User: The target is VirB7, a putative type IV secretion system lipoprotein from Aliivibrio: MKKLILTALSVLILSGCASNEQQQEIEMLADYRASILASSLPLEMGPLTLIQVKEKQGVVEMIFLDSGNGEISTNQIIEQSITTYCGSKEIRPVLKKGVAYRYLIRNARGQKQNDIFVNEQSCLDRKPTEEE

The starting antibody Fv is: VH: EVQLVQSGAEVKKPGESLKISCKGSGYDFSKASVGWVRQMPGKGLEWMGIIHLIILFSRYSPSFQGQVTISADKSITTAYLQWSSLKASDTAMYYCARAGITTSGGLQYWGQGTLVTVSS VL: DIVMTQTPLSSPVTLGQPASISCRSSQSLLHSSGTNYLSWLQQRPGQPPRLLIYKASNRFSGVPDRFSGSGAGTDFTLKISRVEAEDVGVYYCMQEYQLPYTFGGGTKVEIK

Co-folded model of the target and the binder:
């Protein structure tokens, strides 16, 4: 009885406080990750340039300008990002804590070309063959 | 003294897996990009794909999508090219190459190559 | 895919004479920024490729000034003002304008 009561109270206290402190921790971690990336801007990768990185509500927003003639398919970006991020010893722990990454790609005319999110749920939804 | 040192030659049978490496030194590995290029015996160059290490973003030629995996381990400044199941047609020289750090400017520095021979 | 066509396929040259290699792309490599995403590589016999020229006309660090690149859009030229024995090899153009990146078929430069 006392042991169960203490355990239940500990869970309730942590859940109530953790919801607000958890969100603040997620936002702080995302901001830290964004600032590291932003320190290297602009980053040219051929006609694709990373021009801005910022935190927004626990999301690391990566804003690209695609000033070439080609388009990167949404499926190709999703597959590449999920495979790389979910298997990364650097990034996967960040996703597990609740941080997400957003690929926002705009064409030369400023129009949204791609808008992709990668989060822990993306990793849980991926095919089992990507698991090592 | 930028250097890319690749792992040694490999002799394999069809169906076997293989992971070859490319270790970079003399630059900030974590900010660069590493591409992979195939050269079949007596043939020209084929771009296979690239990994942009600062954002962990990989891009593949459609001809190689799903056929190979490009990865890296920043802690040991090493990029990898990997097959889950080799074919005899994978017999070739494989080069890694570093692209520009903050500005794309071609494939600037090249490894010495890794010869992969796949025969039954 | 952007097709890169090189001419000539073979260029035998007398030592000390100029060589000129042409590369034509199936679509323009001229970006709206004014940049042409075209590189030239040299592969000496038994060696890995090395970068000579990037963004159509910029010599890479350590490349002798006898190498020059020119052109825009779909037509590009690599020139060697005075060919030396060490210039023997295969030369490739490469586009970085759009995925997949593609190479020309190569031009073999050799001494007569």
């Amino acid at each position: 009885m006392k042991k169960l009561i203490l355990t239940a109270l500990s869970v309730l206290i942590l859940s109530g406080c953790a919801s607000n402190e958890q969100q603040q921790e997620i936002e702080m971690l995302a901001d830290y990750r964004a600032s590291i990336l932003a320190s290297s801007l602009p980053l040219e990768m051929g006609p694709l340039t990373l021009i801005q990185v910022k935190e927004k509500q626990g999301v690391v927003e990566m804003i690209f300008l695609d000033s070439g003639n080609g388009e990167i398919s949404t499926n190709q970006i999703i597959e590449q990002s999920i495979t790389t991020y979910c298997g990364s010893k650097e990034i996967r722990p960040v996703l597990k804590k609740g941080v997400a990454y957003r690929y926002l790609i705009r064409n030369a005319r400023g129009q949204k070309q791609n808008d992709i999110f990668v989060n822990e749920q993306s990793c849980l939804d991926r095919k089992p063959t990507e698991e090592e | 003294e930028v250097q890319l040192v690749q792992s040694g030659a490999e002799v394999k049978k069809p169906g076997e897996s293989l992971k070859i490496s490319c270790k970079g030194s003399g630059y900030d590995f974590s900010k660069a990009s590493v591409g992979w290029v195939r050269q079949m015996p007596g043939k020209g160059l084929e771009w296979m794909g690239i990994i942009h290490l600062i954002i962990l973003f990989s891009r593949y030629s459609p001809s190689f999508q799903g056929q190979v995996t490009i990865s890296a381990d920043k802690s040991i400044t090493t990029a990898y090219l990997q097959w889950s199941s080799l074919k005899a047609s994978d017999t070739a020289m494989y080069y890694c190459a570093r692209a520009g750090i903050t500005t794309s400017g071609g494939l600037q520095y090249w490894g010495q190559g890794t010869l992969v021979t796949v025969s039954s | 895919d952007i097709v890169m066509t090189q001419t000539p396929l073979s260029s035998p040259v007398t030592l000390g004479q100029p060589a000129s290699i042409s590369c034509r792309s199936s679509q323009s490599l001229l970006h709206s920024s004014g940049t042409n995403y075209l590189s030239w590589l040299q592969q000496r016999p038994g060696q890995p490729p090395r970068l000579l020229i990037y963004k159509a006309s910029n010599r890479f660090s350590g490349v002798p000034d006898r190498f020059s690149g020119s052109g825009a859009g779909t037509d590009f030229t690599l020139k060697i003002s005075r060919v030396e024995a060490e210039d023997v090899g295969v030369y490739y153009c490469m586009q970085e304008y759009q995925l997949p990146y593609t190479f020309g078929g190569g031009t073999k430069v050799e001494i007569k």

What does the site look like?

Reply: Heavy CDR-H2 lies against a largely hydrophobic patch of target strands and helices, including Leu43, Met45, Phe64, Ile77 and Tyr85. Heavy CDR-H3 and the light chain meet Glu44, Gly46 and Ser67. Antibody residues are marked heavy or light and numbered sequentially along each chain; unmarked residues are the target's. All structures and outcomes here come from computation, not experiment.

User: What does heavy F57V + light Y37N do?

Reply: Predicted affinity is much lower. In the start, heavy Phe57 rests against Leu48, Ile77 and Tyr103, and light Tyr37 against Gly46. The smaller replacements probably lose packing, but the variant has no reliable pose, and neither change can be blamed alone.

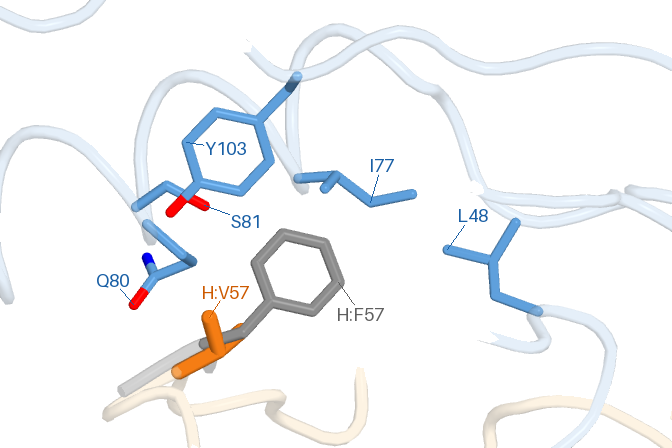
Heavy F57V near Leu48, Ile77 and Tyr103, with the old side chain gray, the new one orange and target residues blue. Throughout, dashed lines are the polar contacts of just the one model drawn; the discussion ignores those that don't recur across predictions.

User: And heavy I54E?

Reply: It is predicted to weaken binding greatly. Heavy Ile54 touches Leu43. The glutamate's placement is uncertain, but burying a charge there would likely be costly.

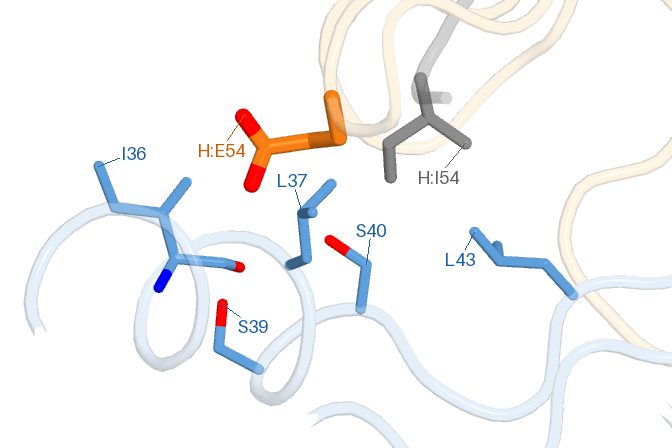
Heavy I54E near Leu37, Ser40 and Leu43.

User: What about heavy F57Y?

Reply: This variant underperforms badly in silico. It only adds a hydroxyl to the ring, so the space by Leu48, Ile77 and Tyr103 may not tolerate extra length or polarity. No dependable structure confirms this.

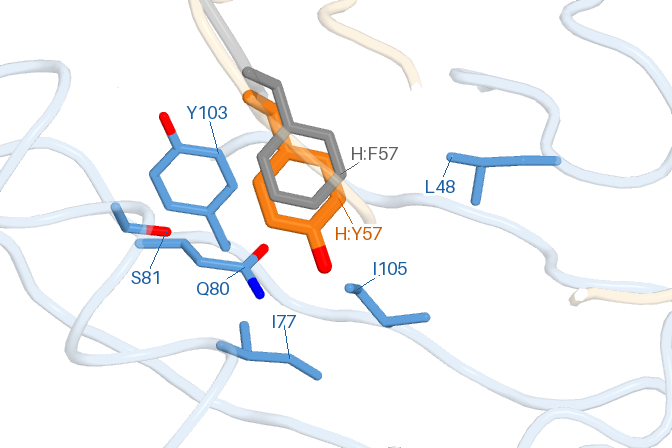
Heavy F57Y among Leu48, Ile77 and Tyr103.

User: Heavy I54M + heavy S104R?

Reply: It is expected to be a weaker binder. Heavy Ser104 hydrogen-bonds to the backbones of Glu44 and Gly46, where arginine may be too bulky, and methionine may fit Leu43 less well than isoleucine. The new contacts are unresolved, and the effects cannot be separated.

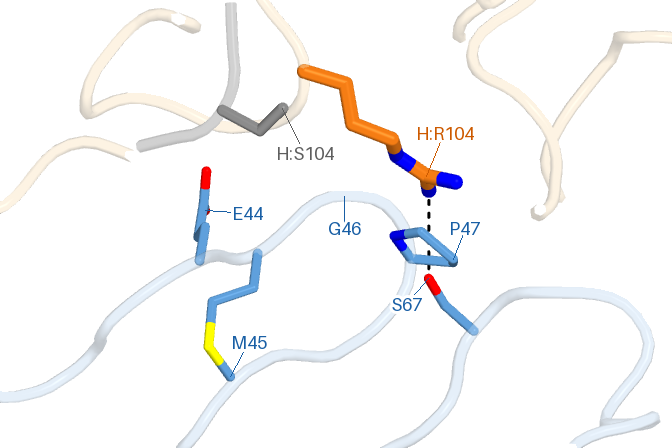
Heavy S104R beside Glu44, Met45 and Gly46.

User: How does heavy S104G fare?

Reply: Predicted affinity is lower. The pose is uncertain, but glycine removes the hydroxyl that bonds to Gly46 and may loosen the loop. The start remains the incumbent, the best design so far.

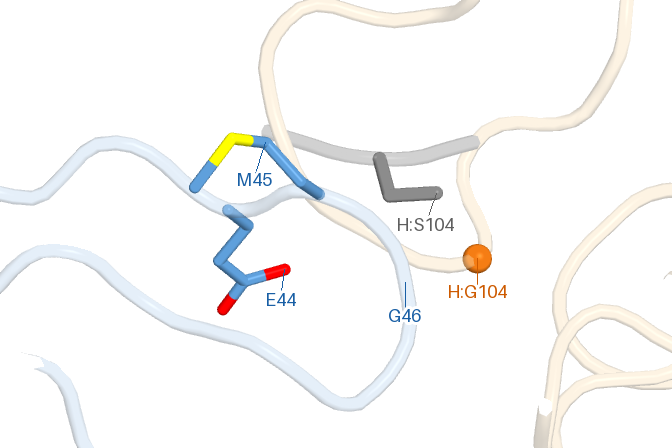
Heavy S104G laid onto the earlier design's pose, near Glu44 and Gly46.

User: And heavy I54L + heavy S58I?

Reply: The pair is predicted to strengthen binding and becomes the incumbent. Heavy Leu54 keeps the Leu43 contact and also reaches Leu37 and Ser40, while heavy Ile55 picks up Leu37. Heavy position 58 trades a hydrogen bond with Thr84 for packing against it. Broader nonpolar contact plausibly helps, though neither change is tested alone.

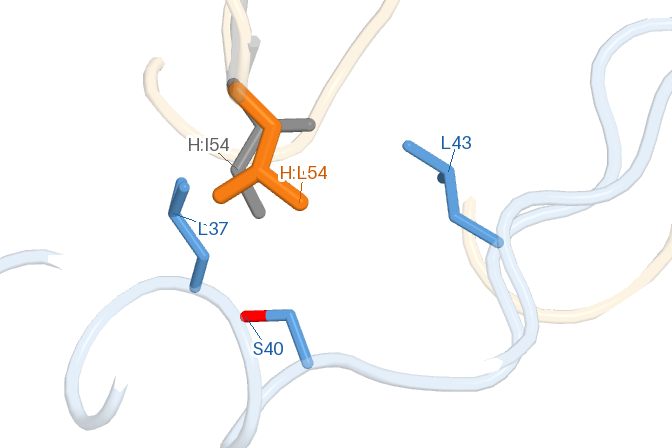
Heavy I54L with Leu37, Ser40 and Leu43.

User: What about heavy R59K + heavy T103N?

Reply: It is expected to be a far weaker binder than the incumbent. Heavy Arg59 only grazes Leu48 and Ile72, as heavy Thr103 does Glu44, and the variant cannot be placed reliably. These contacts do not explain the loss.

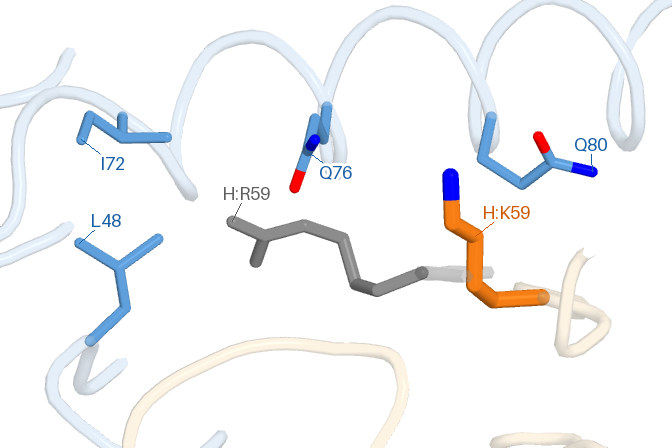
Heavy R59K near Leu48 and Ile72.

User: Heavy L56F + light Y97L?

Reply: This underperforms in silico. Heavy position 56 extends its contact from Tyr85 to Thr84, Ser88 and Ile91, and the heavy Ile55 backbone gains a hydrogen bond to Tyr103. However, heavy Leu54 loses Ser40. In CDR-L3, light Tyr97's hydrogen bond and packing with Asn69 give way to faint contacts with Pro47, Ser67 and Gly68. The losses may outweigh the gains.

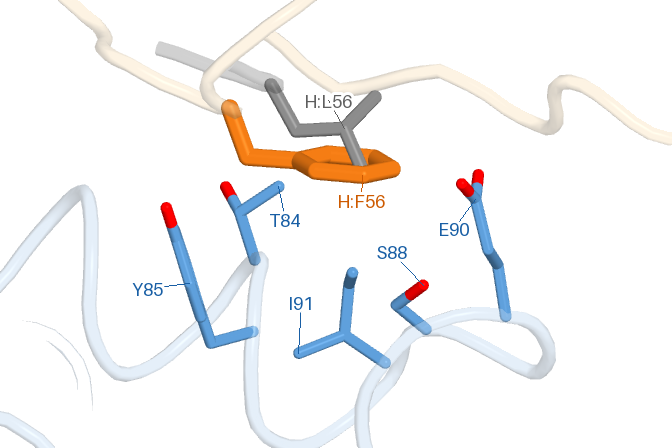
Heavy L56F with Thr84, Tyr85, Ser88 and Ile91.

User: What does light Y37E do?

Reply: Predicted affinity is much lower. Light Tyr37, in CDR-L1, lies against Gly46. The new arrangement is unclear, but glutamate removes the ring and may repel nearby Glu44.

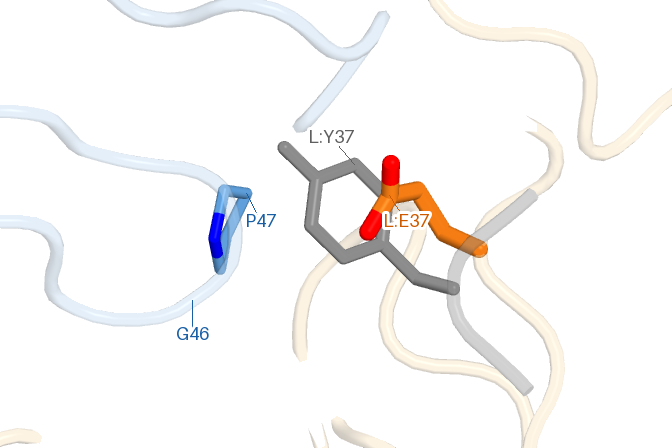
Light Y37E beside Gly46 and Pro47.

User: And heavy K31A + heavy T103P?

Reply: Together they are predicted to weaken binding sharply, and no trustworthy pose emerges. Alanine may forfeit the contact of heavy Lys31, in CDR-H1, with Ser40, while proline may distort CDR-H3 beside Glu44. Either could be responsible.

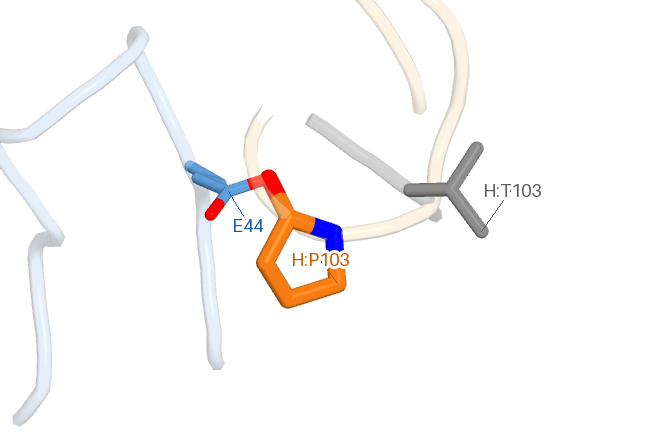
Heavy T103P next to Glu44.

User: How about light L99D?

Reply: It outperforms the incumbent in silico and is carried forward. Light Leu99 has no steady target contact, whereas aspartate brushes Pro47 and Ile72. A polar residue may suit this edge of the interface, but such faint contacts explain little.

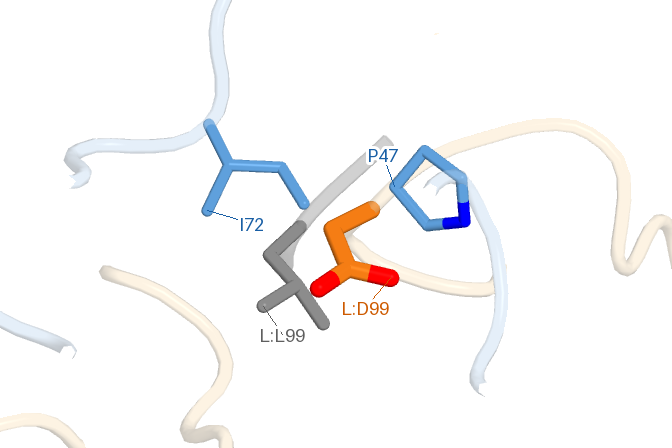
Light L99D near Pro47 and Ile72.

User: Heavy I58K?

Reply: Predicted affinity is about the same, so the incumbent stays. Heavy Ile58 now only skims Gln80 and Thr84. Lysine lies against Thr84 and forms a salt bridge with Glu131, and heavy Gln65 gains a hydrogen bond to Gln80. The cost of shedding water may cancel these polar gains.

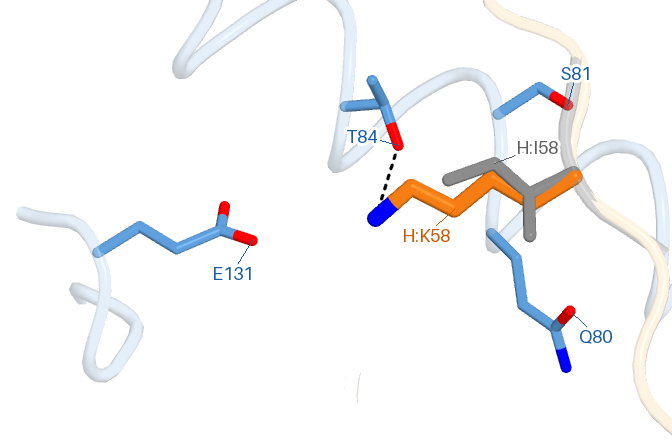
Heavy I58K with Gln80, Thr84 and Glu131.

User: What about heavy L56P + light Y97L?

Reply: A weaker binder is expected. Heavy Pro56 keeps Tyr85 and adds Thr84, but heavy Leu54 loses Ser40 and heavy Ile55 loses Leu37 and Leu50, suggesting a shifted loop. Light Leu97 again gives up Asn69. That shared loss casts suspicion on light Y97L without isolating it.

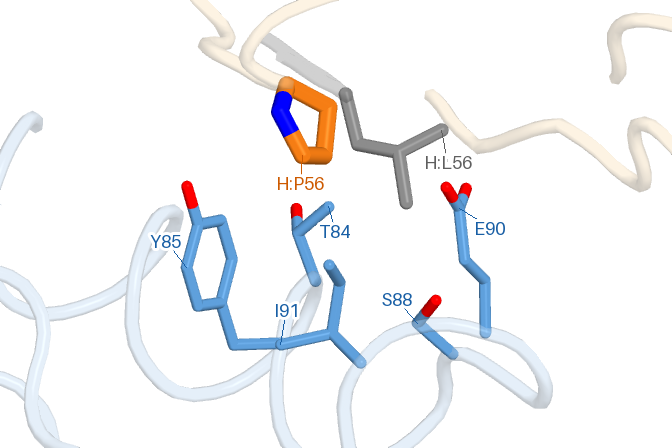
Heavy L56P near Thr84 and Tyr85.

User: And heavy T102N?

Reply: It roughly ties the incumbent in silico and is not kept. Threonine sits loosely by Pro42, Leu43 and Glu44, and asparagine adds only a marginal contact with Ser40.

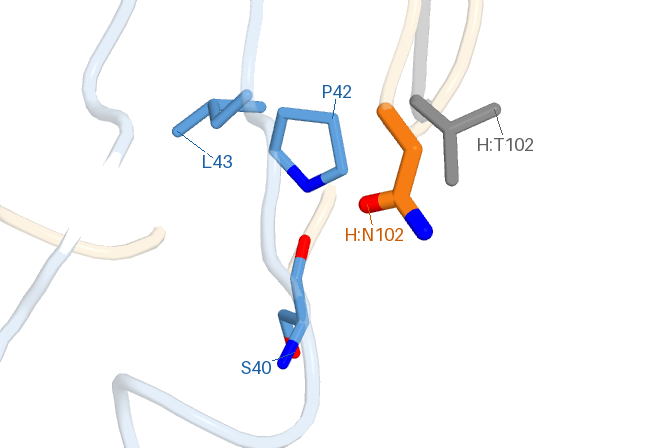
Heavy T102N near Ser40, Pro42 and Leu43.

User: What does heavy R59G do?

Reply: It is predicted to weaken binding severely. In the incumbent, heavy Arg59 hydrogen-bonds to the Met45 backbone. The variant's pose is unsettled, but glycine lacks that reach and may also make CDR-H2 floppier.

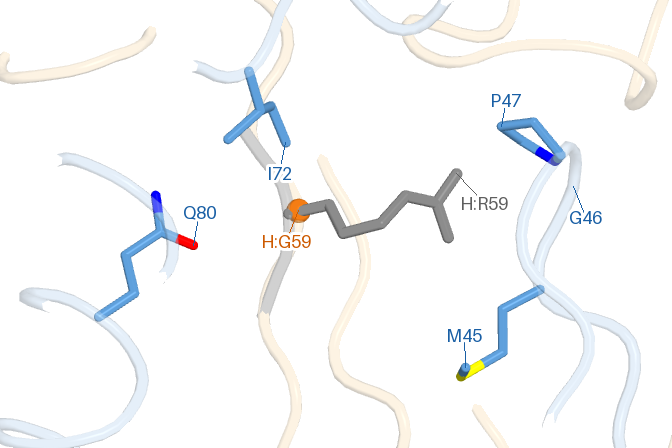
Heavy R59G near Met45, Gly46 and Ile72.

User: And heavy F57M + heavy T102G?

Reply: Predicted affinity is much higher, making this the incumbent. Heavy Met57 keeps Met45, Ile77 and Tyr103 and exchanges Leu48 for Phe64, perhaps because a long, flexible, nonpolar chain adapts to the pocket. Heavy Gly102 replaces threonine's loose contacts with a backbone-to-backbone hydrogen bond to Glu44. Heavy Thr103 gains a hydrogen bond to Glu44, and heavy Ser104 one to the Gly46 backbone, so glycine may let CDR-H3 settle closer. The credit belongs to the pair.

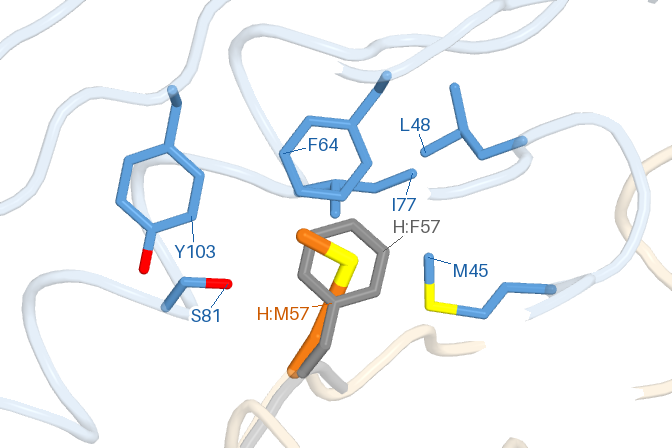
Heavy F57M among Met45, Phe64, Ile77 and Tyr103.

User: Which variant ranks highest overall?

Reply: The one carrying heavy I54L + heavy F57M + heavy S58I + heavy T102G + light L99D. Its interface is confidently modelled, and it is expected to be a far stronger binder than the start: VH: EVQLVQSGAEVKKPGESLKISCKGSGYDFSKASVGWVRQMPGKGLEWMGIIHLLILMIRYSPSFQGQVTISADKSITTAYLQWSSLKASDTAMYYCARAGIGTSGGLQYWGQGTLVTVSS VL: DIVMTQTPLSSPVTLGQPASISCRSSQSLLHSSGTNYLSWLQQRPGQPPRLLIYKASNRFSGVPDRFSGSGAGTDFTLKISRVEAEDVGVYYCMQEYQDPYTFGGGTKVEIK

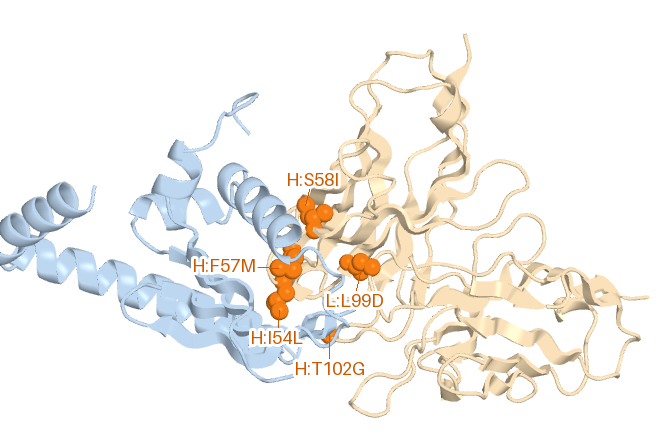
The whole final complex, with the target pale blue, the binder pale orange and side chains that differ from the start as orange spheres.

User: What does this target want from a binder?

Reply: The predictions favor a nonpolar CDR-H2 across the hydrophobic patch: heavy Leu54 at Leu37 and Leu43, heavy Ile55 and Met57 around Met45 and Phe64, and heavy Leu56 at Tyr85. Heavy position 58 accepts isoleucine or lysine, while heavy Arg59 is best kept to reach the Met45 backbone.

They also favor small CDR-H3 residues, heavy Gly102, Thr103 and Ser104, that hydrogen-bond with Glu44 and Gly46. In the top model, light Tyr37 and light Lys55 also engage Glu44, light Asp99 meets Pro47, and heavy Lys74 pairs with Glu90.

They disfavor glutamate at heavy 54 or light 37, tyrosine at heavy 57, and glycine at heavy 59 or 104. Proline at heavy 56 or 103 and the loss of light Tyr97 also look unfavorable, though that evidence comes only from paired changes.